Client: This site on RadC, a DNA repair protein from a Bacillota bacterium, mixes greasy side chains, charged groups and a strand's exposed backbone. How does a minibinder cover the first without leaving the polar groups unpartnered?

The target sequence: MPLSSINIYTLKQIRTKRHRYDLEDYPITSPLTCYKVLQFLLDLNSEPGRVELQYATLKKRTYALLKFGIISLNTRNKIVGIHIIGTGSLDQLYIEPREVIMAAMMNNAKAIIAFHNHPSGDPEPSRDDIFLTRRLKEAGKIMCIELLEHLITGEWNYYSLREKGFI

The starting binder, 67 residues long: SLKIYDLKIKRTDAGIGFKLNATLKDPDGKPVIESTLYIHEDYADELDEITRRFKLFVIFVFYNRVN

The two are predicted to dock like this:
């Protein structure tokens, strides 16, 4: 039997406090809501390779690895999944549009929100970030998988490429 | 040949549902691809199929980057 045989257990959730985002009250397409979900779930600027904290914001570290991913949305703009596609080195993004589109297709996405962190904590986009965003927008038009947003996260803030007119 | 050495599924603290981690290593044991997929709990009944697709995605990314 291959290693792909996995026993999956559904655990009861204990909801004792406001530890979860209620995505139906706030649209995930809002940049602030998206940023909060990513920070709460992933804490992308924490120590390299780790997801550490729920509600605490760590003081900015010297660096973390760049992580790129997508939020896949269904036809009602609800989250299907959040997929970290790749991890780069400092200041380098090694993601091609076909990798992003493949991830979206495998999650049955109707639309996606792209995201990545800048290890420096400064969310200002690079030229490469803008170039990738434009390519993803064009690829998404052809594949009918709309790119709604590309969010760049820093330590305490974010940069929304949609709000700045790049999408 | 290539193997997924660290495929794990667990419930996330954020209540998103399930976290799948995969690390693809070369024959010398060096990590070449790492990927993480968080799946919303509404899709728990599809986790077996999602896991299969996630493994294929990781392998696809490897071949895309080496070719």
């Amino acid at each position: 039997m291959p290693l792909s045989s996995i026993n999956i257990y559904t655990l009861k959730q204990i909801r004792t406090k406001r530890h979860r985002y209620d995505l139906e009250d706030y649209p995930i397409t809002s940049p602030l809501t998206c940023y909060k979900v990513l920070q709460f779930l992933l804490d992308l600027n924490s120590e390299p390779g780790r997801v550490e904290l729920q509600y605490a914001t760590l003081k900015k570290r010297t660096y973390a690895l760049l992580k790129f991913g997508i939020i896949s949305l269904n036809t009602r703009n609800k989250i299907v999944g959040i997929h970290i596609i790749g991890t780069g080195s400092l200041d380098q993004l090694y993601i091609e549009p076909r990798e992003v589109i493949m991830a979206a297709m495998m999650n049955n996405a109707k639309a996606i929100i792209a995201f990545h962190n800048h290890p420096s904590g400064d969310p200002e986009p690079s030229r490469d970030d803008i170039f990738l965003t434009r390519r993803l927008k064009e690829a998404g038009k052809i594949m009918c998988i709309e790119l709604l947003e590309h969010l760049i996260t820093g330590e305490w803030n974010y940069y929304s490429l949609r709000e700045k007119g790049f999408i | 040949s290539l193997k997924i050495y660290d495929l794990k599924i667990k419930r996330t603290d954020a209540g998103i549902g399930f976290k799948l981690n995969a690390t693809l290593k070369d024959p010398d044991g060096k990590p070449v691809i790492e990927s993480t997929l968080y799946i919303h709990e509404d899709y728990a009944d599809e986790l077996d199929e999602i896991t299969r697709r996630f493994k294929l995605f990781v392998i696809f990314v490897f071949y895309n980057r080496v070719n």

Consultant: Every structure and outcome here is a prediction, with no measurement behind it. The starting binder pairs its fourth strand with target V80, I82 and I84, and lays its helix against the target helix carrying R98, E99, M102 and M106. Each candidate is compared with the working design, the best so far.

Client: What does F57W do? Binder F57, on the helix, rests against target H83, I85, M102, A103 and M106.

Consultant: It comes out behind in the prediction, with no reliable bound arrangement. The larger ring may be hard to accommodate as this binder sits.

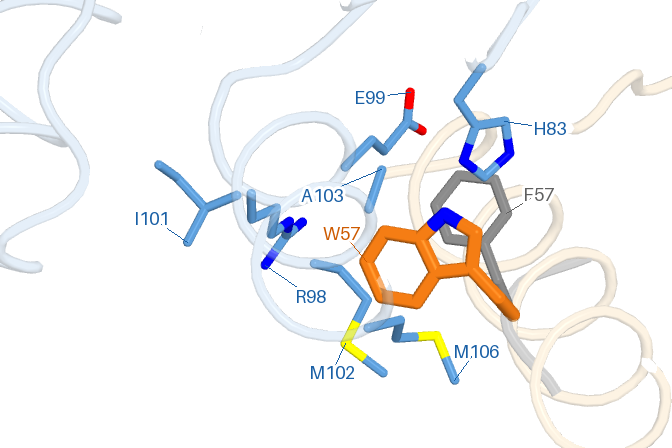
F57W overlaid on the earlier pose, with the old side chain gray, the new one orange, and target residues including H83, M102 and M106 blue. Dashes in these pictures mark polar contacts in a single prediction; the description keeps to bonds found in a majority of the models.

Client: And K19R? Binder K19, on the third strand, has no lasting target contact.

Consultant: This candidate also comes out behind. Its placement is uncertain, and the contacts don't explain why a swap that keeps the charge should matter.

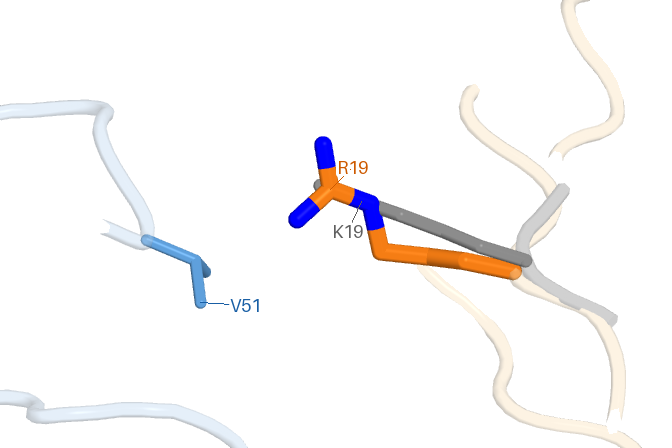
K19R overlaid on the earlier pose, with target V51.

Client: What about L47W+F57V+F60D, in the binder's helix? L47 has no steady partner, F57 covers the patch around target M102, and F60 meets target R98, E99 and M102.

Consultant: The prediction puts it behind, without a dependable pose. Removing two rings and placing an acid near target E99 could both hurt, but the effects can't be separated.

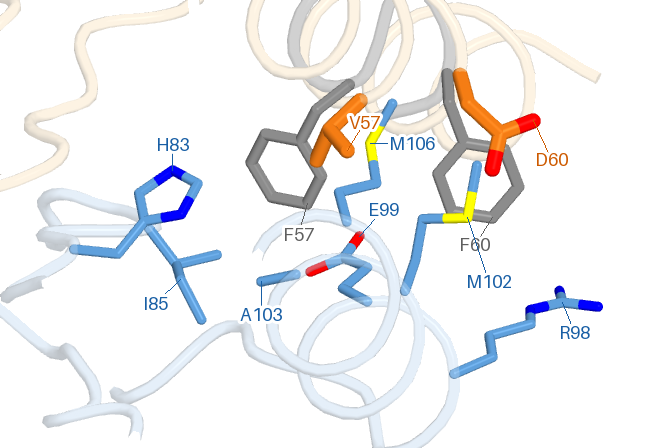
F57V and F60D overlaid on the earlier pose, with target H83, R98, E99 and M102.

Client: L7K changes a binder loop residue that leans on target I6. How does it fare?

Consultant: It comes out behind and finds no clear seat. Charged lysine is plausibly a poorer neighbor for isoleucine.

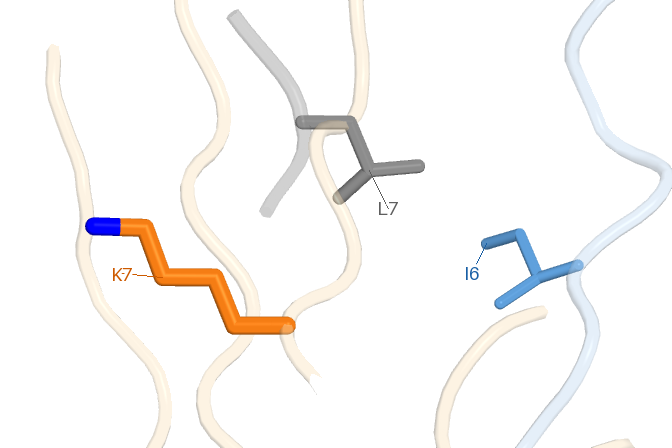
L7K overlaid on the earlier pose, with target I6.

Client: And I39V? Binder I39, on the fourth strand, only grazes target V80, G81 and N107.

Consultant: Valine comes out behind in the prediction, and the pose is uncertain. The missing methyl group may support packing around the paired strand.

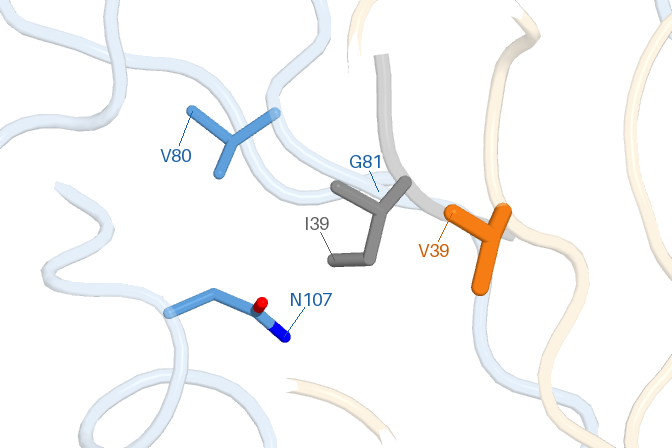
I39V with target V80, G81 and N107.

Client: What of I39A, at that same lightly touching position?

Consultant: It comes out behind too, again with no trustworthy placement. Both shorter side chains lose, suggesting that isoleucine's bulk matters despite its faint target contact.

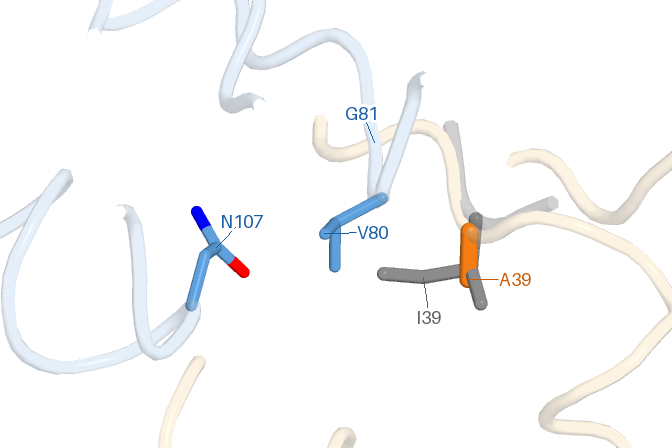
I39A overlaid on the earlier pose, with target V80, G81 and N107.

Client: Binder G17, on the third strand, makes no steady contact. What happens with G17F?

Consultant: It comes out ahead in the prediction and becomes the working design. The ring lies against target I79 and I82, probably covering a greasy patch that glycine leaves bare. The binder also shifts, bringing its D13 onto target Y21 and its A14 onto target V37.

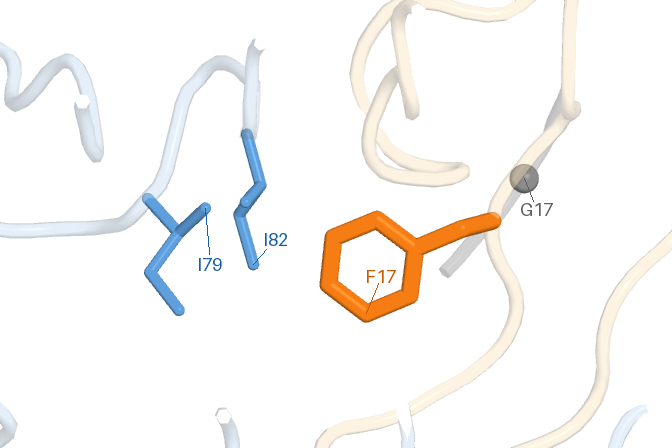
G17F with target I79 and I82.

Client: How about L37T? Binder L37, on the fourth strand, sits against target H83.

Consultant: That comes out far behind, with no convincing pose. Threonine suits strands, but it is shorter and more polar, so it probably covers the histidine poorly.

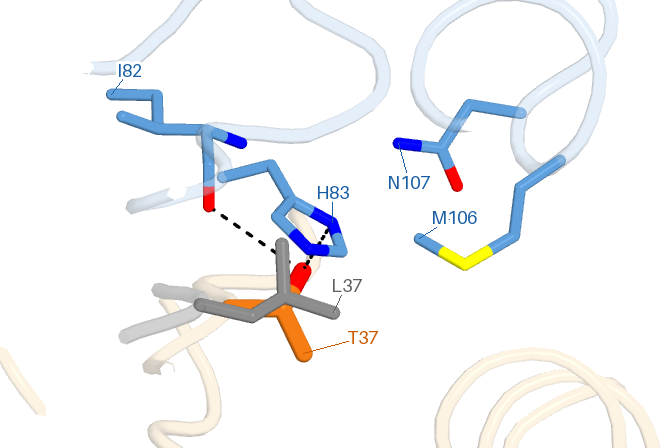
L37T with target I82, H83, M106 and N107.

Client: And N64E? Binder N64, on the helix, hydrogen-bonds to target E96, R98 and E99, and presses against the latter two.

Consultant: It comes out about level and isn't kept. Glutamate touches target R98 and forms a salt bridge with it. As the pose shifts, binder D42 pairs with target R15, while binder F60 leaves target R98 and E99. The gains seem to offset the losses.

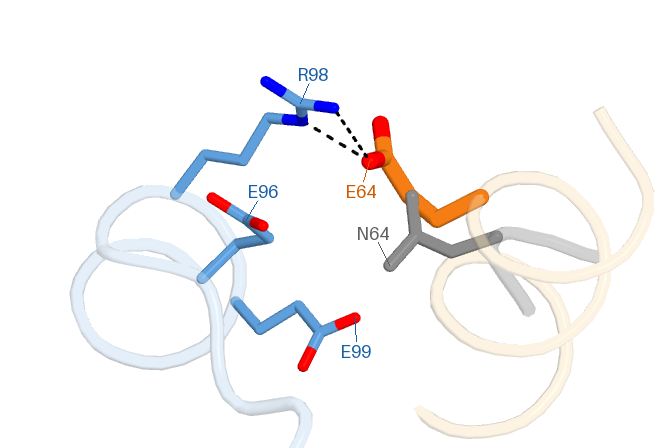
N64E with target E96, R98 and E99.

Client: What does I50F do? Binder I50 is a helix residue without a regular target partner.

Consultant: The prediction places it ahead, so it joins G17F in the working design. The ring reaches target V80 and N107, likely filling space that isoleucine cannot. Binder A14 gains target L23 and binder R53 hydrogen-bonds to target N108, although binder F57 loses target M106.

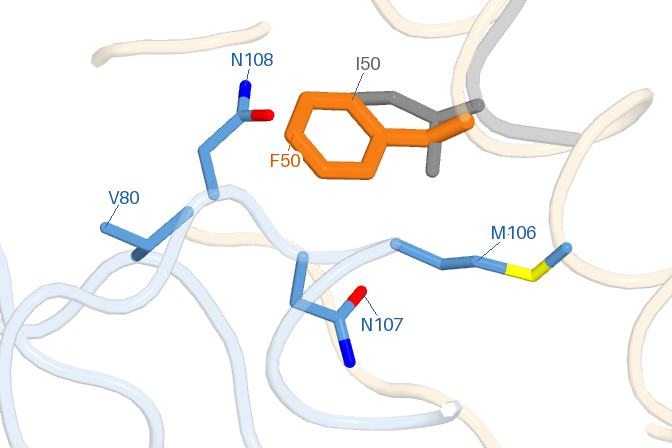
I50F with target V80 and N107, the old binder overlaid on the new pose.

Client: And T36I+R53Q? Binder T36 touches target I84 and pairs with its backbone. Binder R53 lies on target M106 and hydrogen-bonds to its backbone and to target N108.

Consultant: The pair comes out behind. Isoleucine preserves the strand contacts, while glutamine still touches M106 but loses the hydrogen bonds. That points to arginine's reach, though neither mutation appears alone.

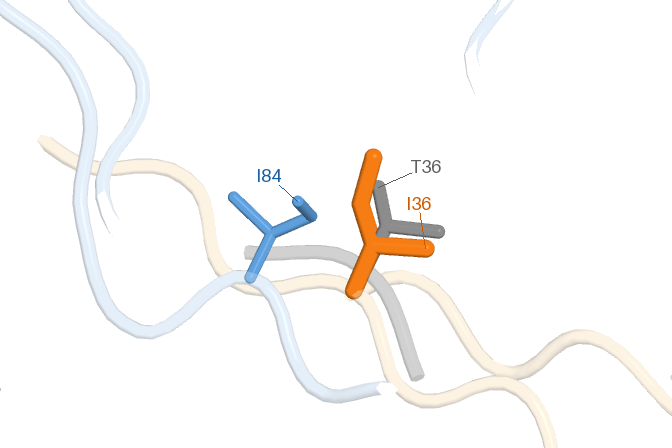
T36I with target I84, the old binder overlaid on the new pose.

Client: What does K19R do in this working design, where binder K19 still lacks a steady contact?

Consultant: Here it comes out roughly even and isn't carried forward. Arginine finds no partner either. Binder F17 gains target L41 while binder A14 loses target L23, perhaps an even trade.

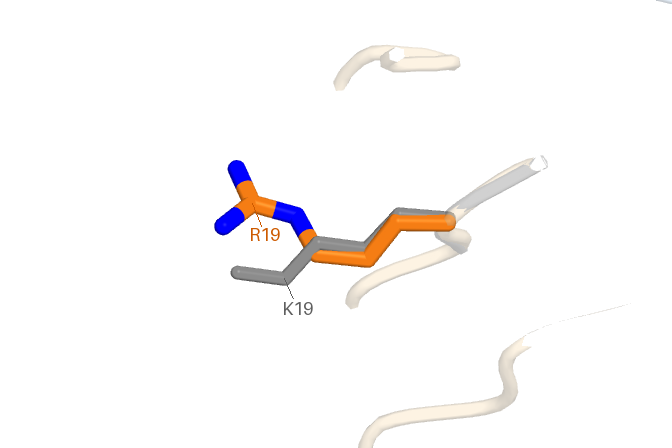
K19R, the old binder overlaid on the new pose, with no target residue close enough to draw.

Client: How about K3N+K25I+E34N, on the binder's strands? K3 and K25 have no stable target contacts, and E34 just brushes target I85, G86 and T87.

Consultant: It comes out far behind in the prediction and can't be placed reliably. Such sparse contacts don't explain that; an effect on the binder's own fold is possible.

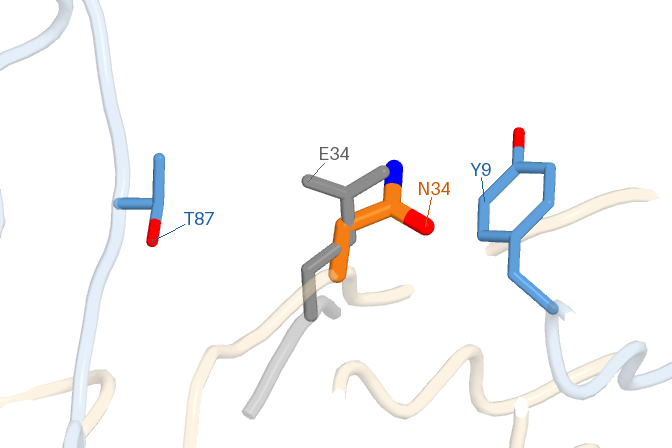
E34N overlaid on the earlier pose, with target Y9 and T87.

Client: And K3S+K19F, replacing two binder lysines that have no steady hold on the target?

Consultant: The prediction has it about level, so the working design stands. Neither new side chain settles on the target, which may be why. The pose does shift, with binder K10 hydrogen-bonding to the backbone of target L41 and binder D13 meeting target F40.

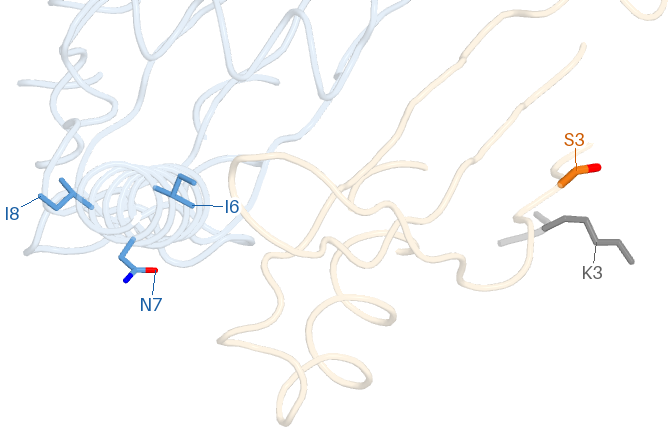
K3S with target I6, N7 and I8.

Client: What about Y38N? Binder Y38, on the fourth strand, lies against target L41, L42 and I82, and pairs with the backbone of I82.

Consultant: It comes out behind by a wide margin, with no credible pose. Asparagine could offer the same backbone bonds, so losing the ring's hydrophobic cover is the likelier cause.

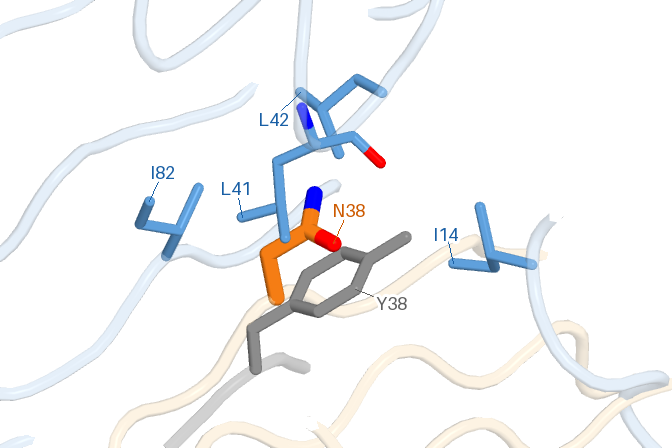
Y38N overlaid on the earlier pose, with target L41, L42 and I82.

Client: And Y5V+L7W+F17Y? Binder loop residues Y5 and L7 have no steady contact in this working design, while F17 covers target I79 and I82.

Consultant: This candidate comes out far behind, its placement unresolved. A hydroxyl may be costly to bury against two isoleucines, but either loop mutation could also be responsible.

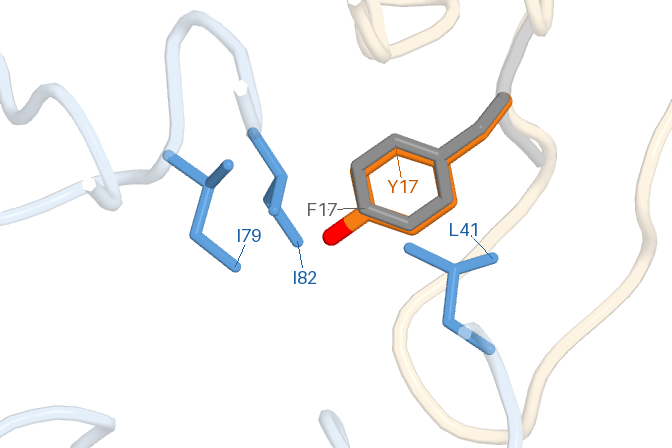
F17Y overlaid on the earlier pose, with target L41, I79 and I82.

Client: How does K10V+F57W fare? Binder K10, on the second strand, touches target L41, and F57 now meets target H83, I85, M102 and A103.

Consultant: It comes out ahead in the prediction, and both mutations enter the working design. Valine only skims L41. Tryptophan keeps phenylalanine's partners, adds target M106 and hydrogen-bonds to the backbone of target E99. Since F57W alone loses in the starting binder, the mutations kept since may let the ring fit, or K10V may supply the gain.

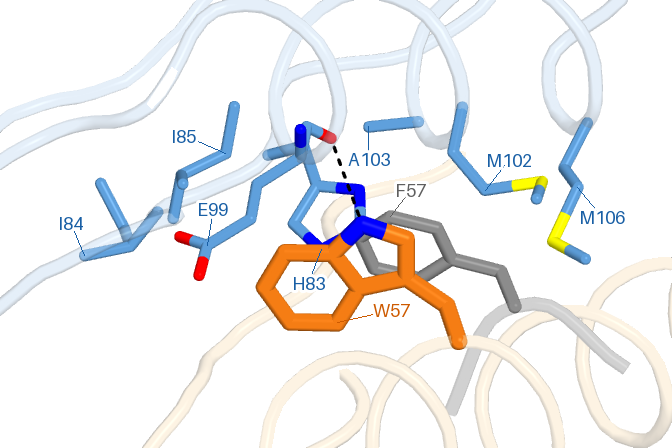
F57W with target H83, I85, E99, M102, A103 and M106.

Client: What about K19R+N21D+F60L? Binder K19 and N21, on the third strand, lack steady contacts, and F60 rests on target R98, E99 and M102.

Consultant: The three together come out ahead and are carried forward. Arginine lightly brushes target L44, N45 and R50, aspartate has no regular partner, and leucine keeps only M102. Binder V10 gains target L44, and binder L56 gains target M106. A smaller residue at 60 might let the helix settle, but no single mutation can take the credit.

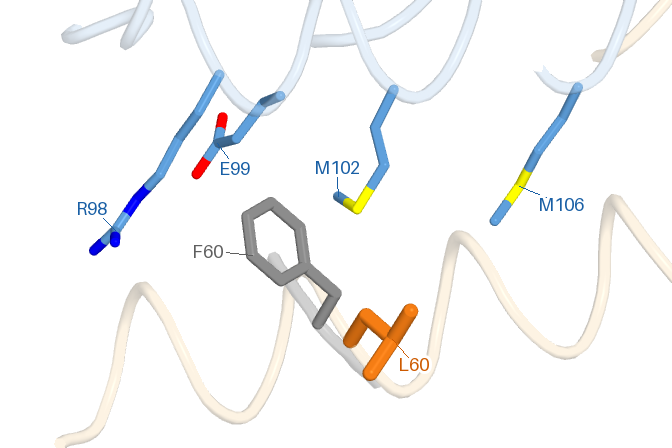
F60L with target R98, E99, M102 and M106.

Client: And I9G+N64Y? Binder I9, on the second strand, touches target I14. Binder N64 hydrogen-bonds to target E96, R98 and E99 and leans on R98.

Consultant: It comes out behind in the prediction. Glycine loses the contact, and in the shifted pose binder I16 also leaves target I14. Tyrosine lies on target R98 and M102 without asparagine's hydrogen bonds. Either loss could account for the result.

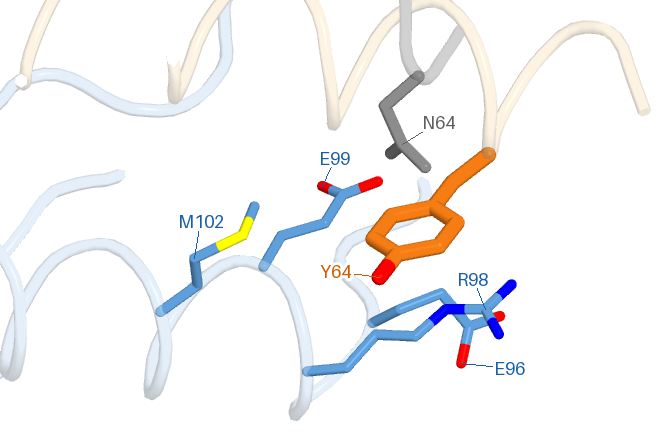
N64Y with target E96, R98, E99 and M102.

Client: Which design is best overall?

Consultant: The one carrying K10V+G17F+K19R+N21D+I50F+F57W+F60L. It comes out far ahead of the start, with a confidently predicted interface.

Its sequence: SLKIYDLKIVRTDAGIFFRLDATLKDPDGKPVIESTLYIHEDYADELDEFTRRFKLWVILVFYNRVN

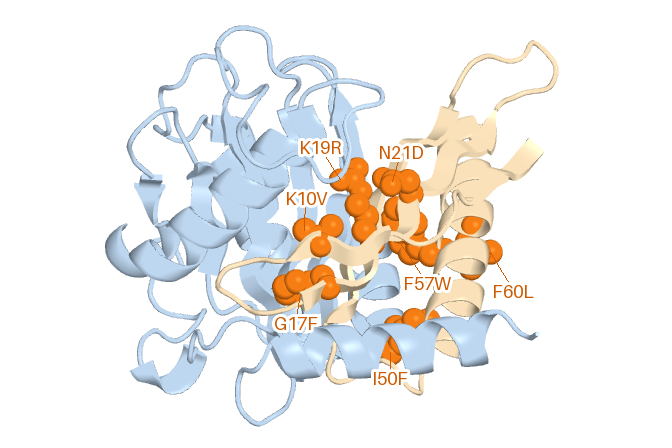
The whole final complex, with the target pale blue, the binder pale orange and side chains that differ from the start as orange spheres.

Client: So what does this target want from a binder?

Consultant: The predictions favor a paired strand flanked by large hydrophobic side chains. Binder T36, Y38 and H40 bond to the target's backbone, with L37 covering target H83 and the Y38 ring covering target L41 and I82. The clearest gains are phenylalanines at binder 17, against target I79 and I82, and at binder 50, against target V80 and N107.

Around target M102, they favor an aromatic residue at binder 57 and a hydrophobic one at 60, though tryptophan and leucine come out ahead only alongside other mutations. At the polar rim, the favored design has binder R53 bonding to target M106 and N108, binder N64 bonding to target E96, R98 and E99, and binder R65 forming a salt bridge with E99. Glutamate at 64 does about as well in an earlier design.

They disfavor small polar residues at binder 37 and 38 and shorter ones at 39. Less certainly, they disfavor a hydroxyl on ring 17 and giving up the rim's hydrogen bonds without replacement. Positions with little target contact can still matter, and a mutation's predicted value can depend on the design around it.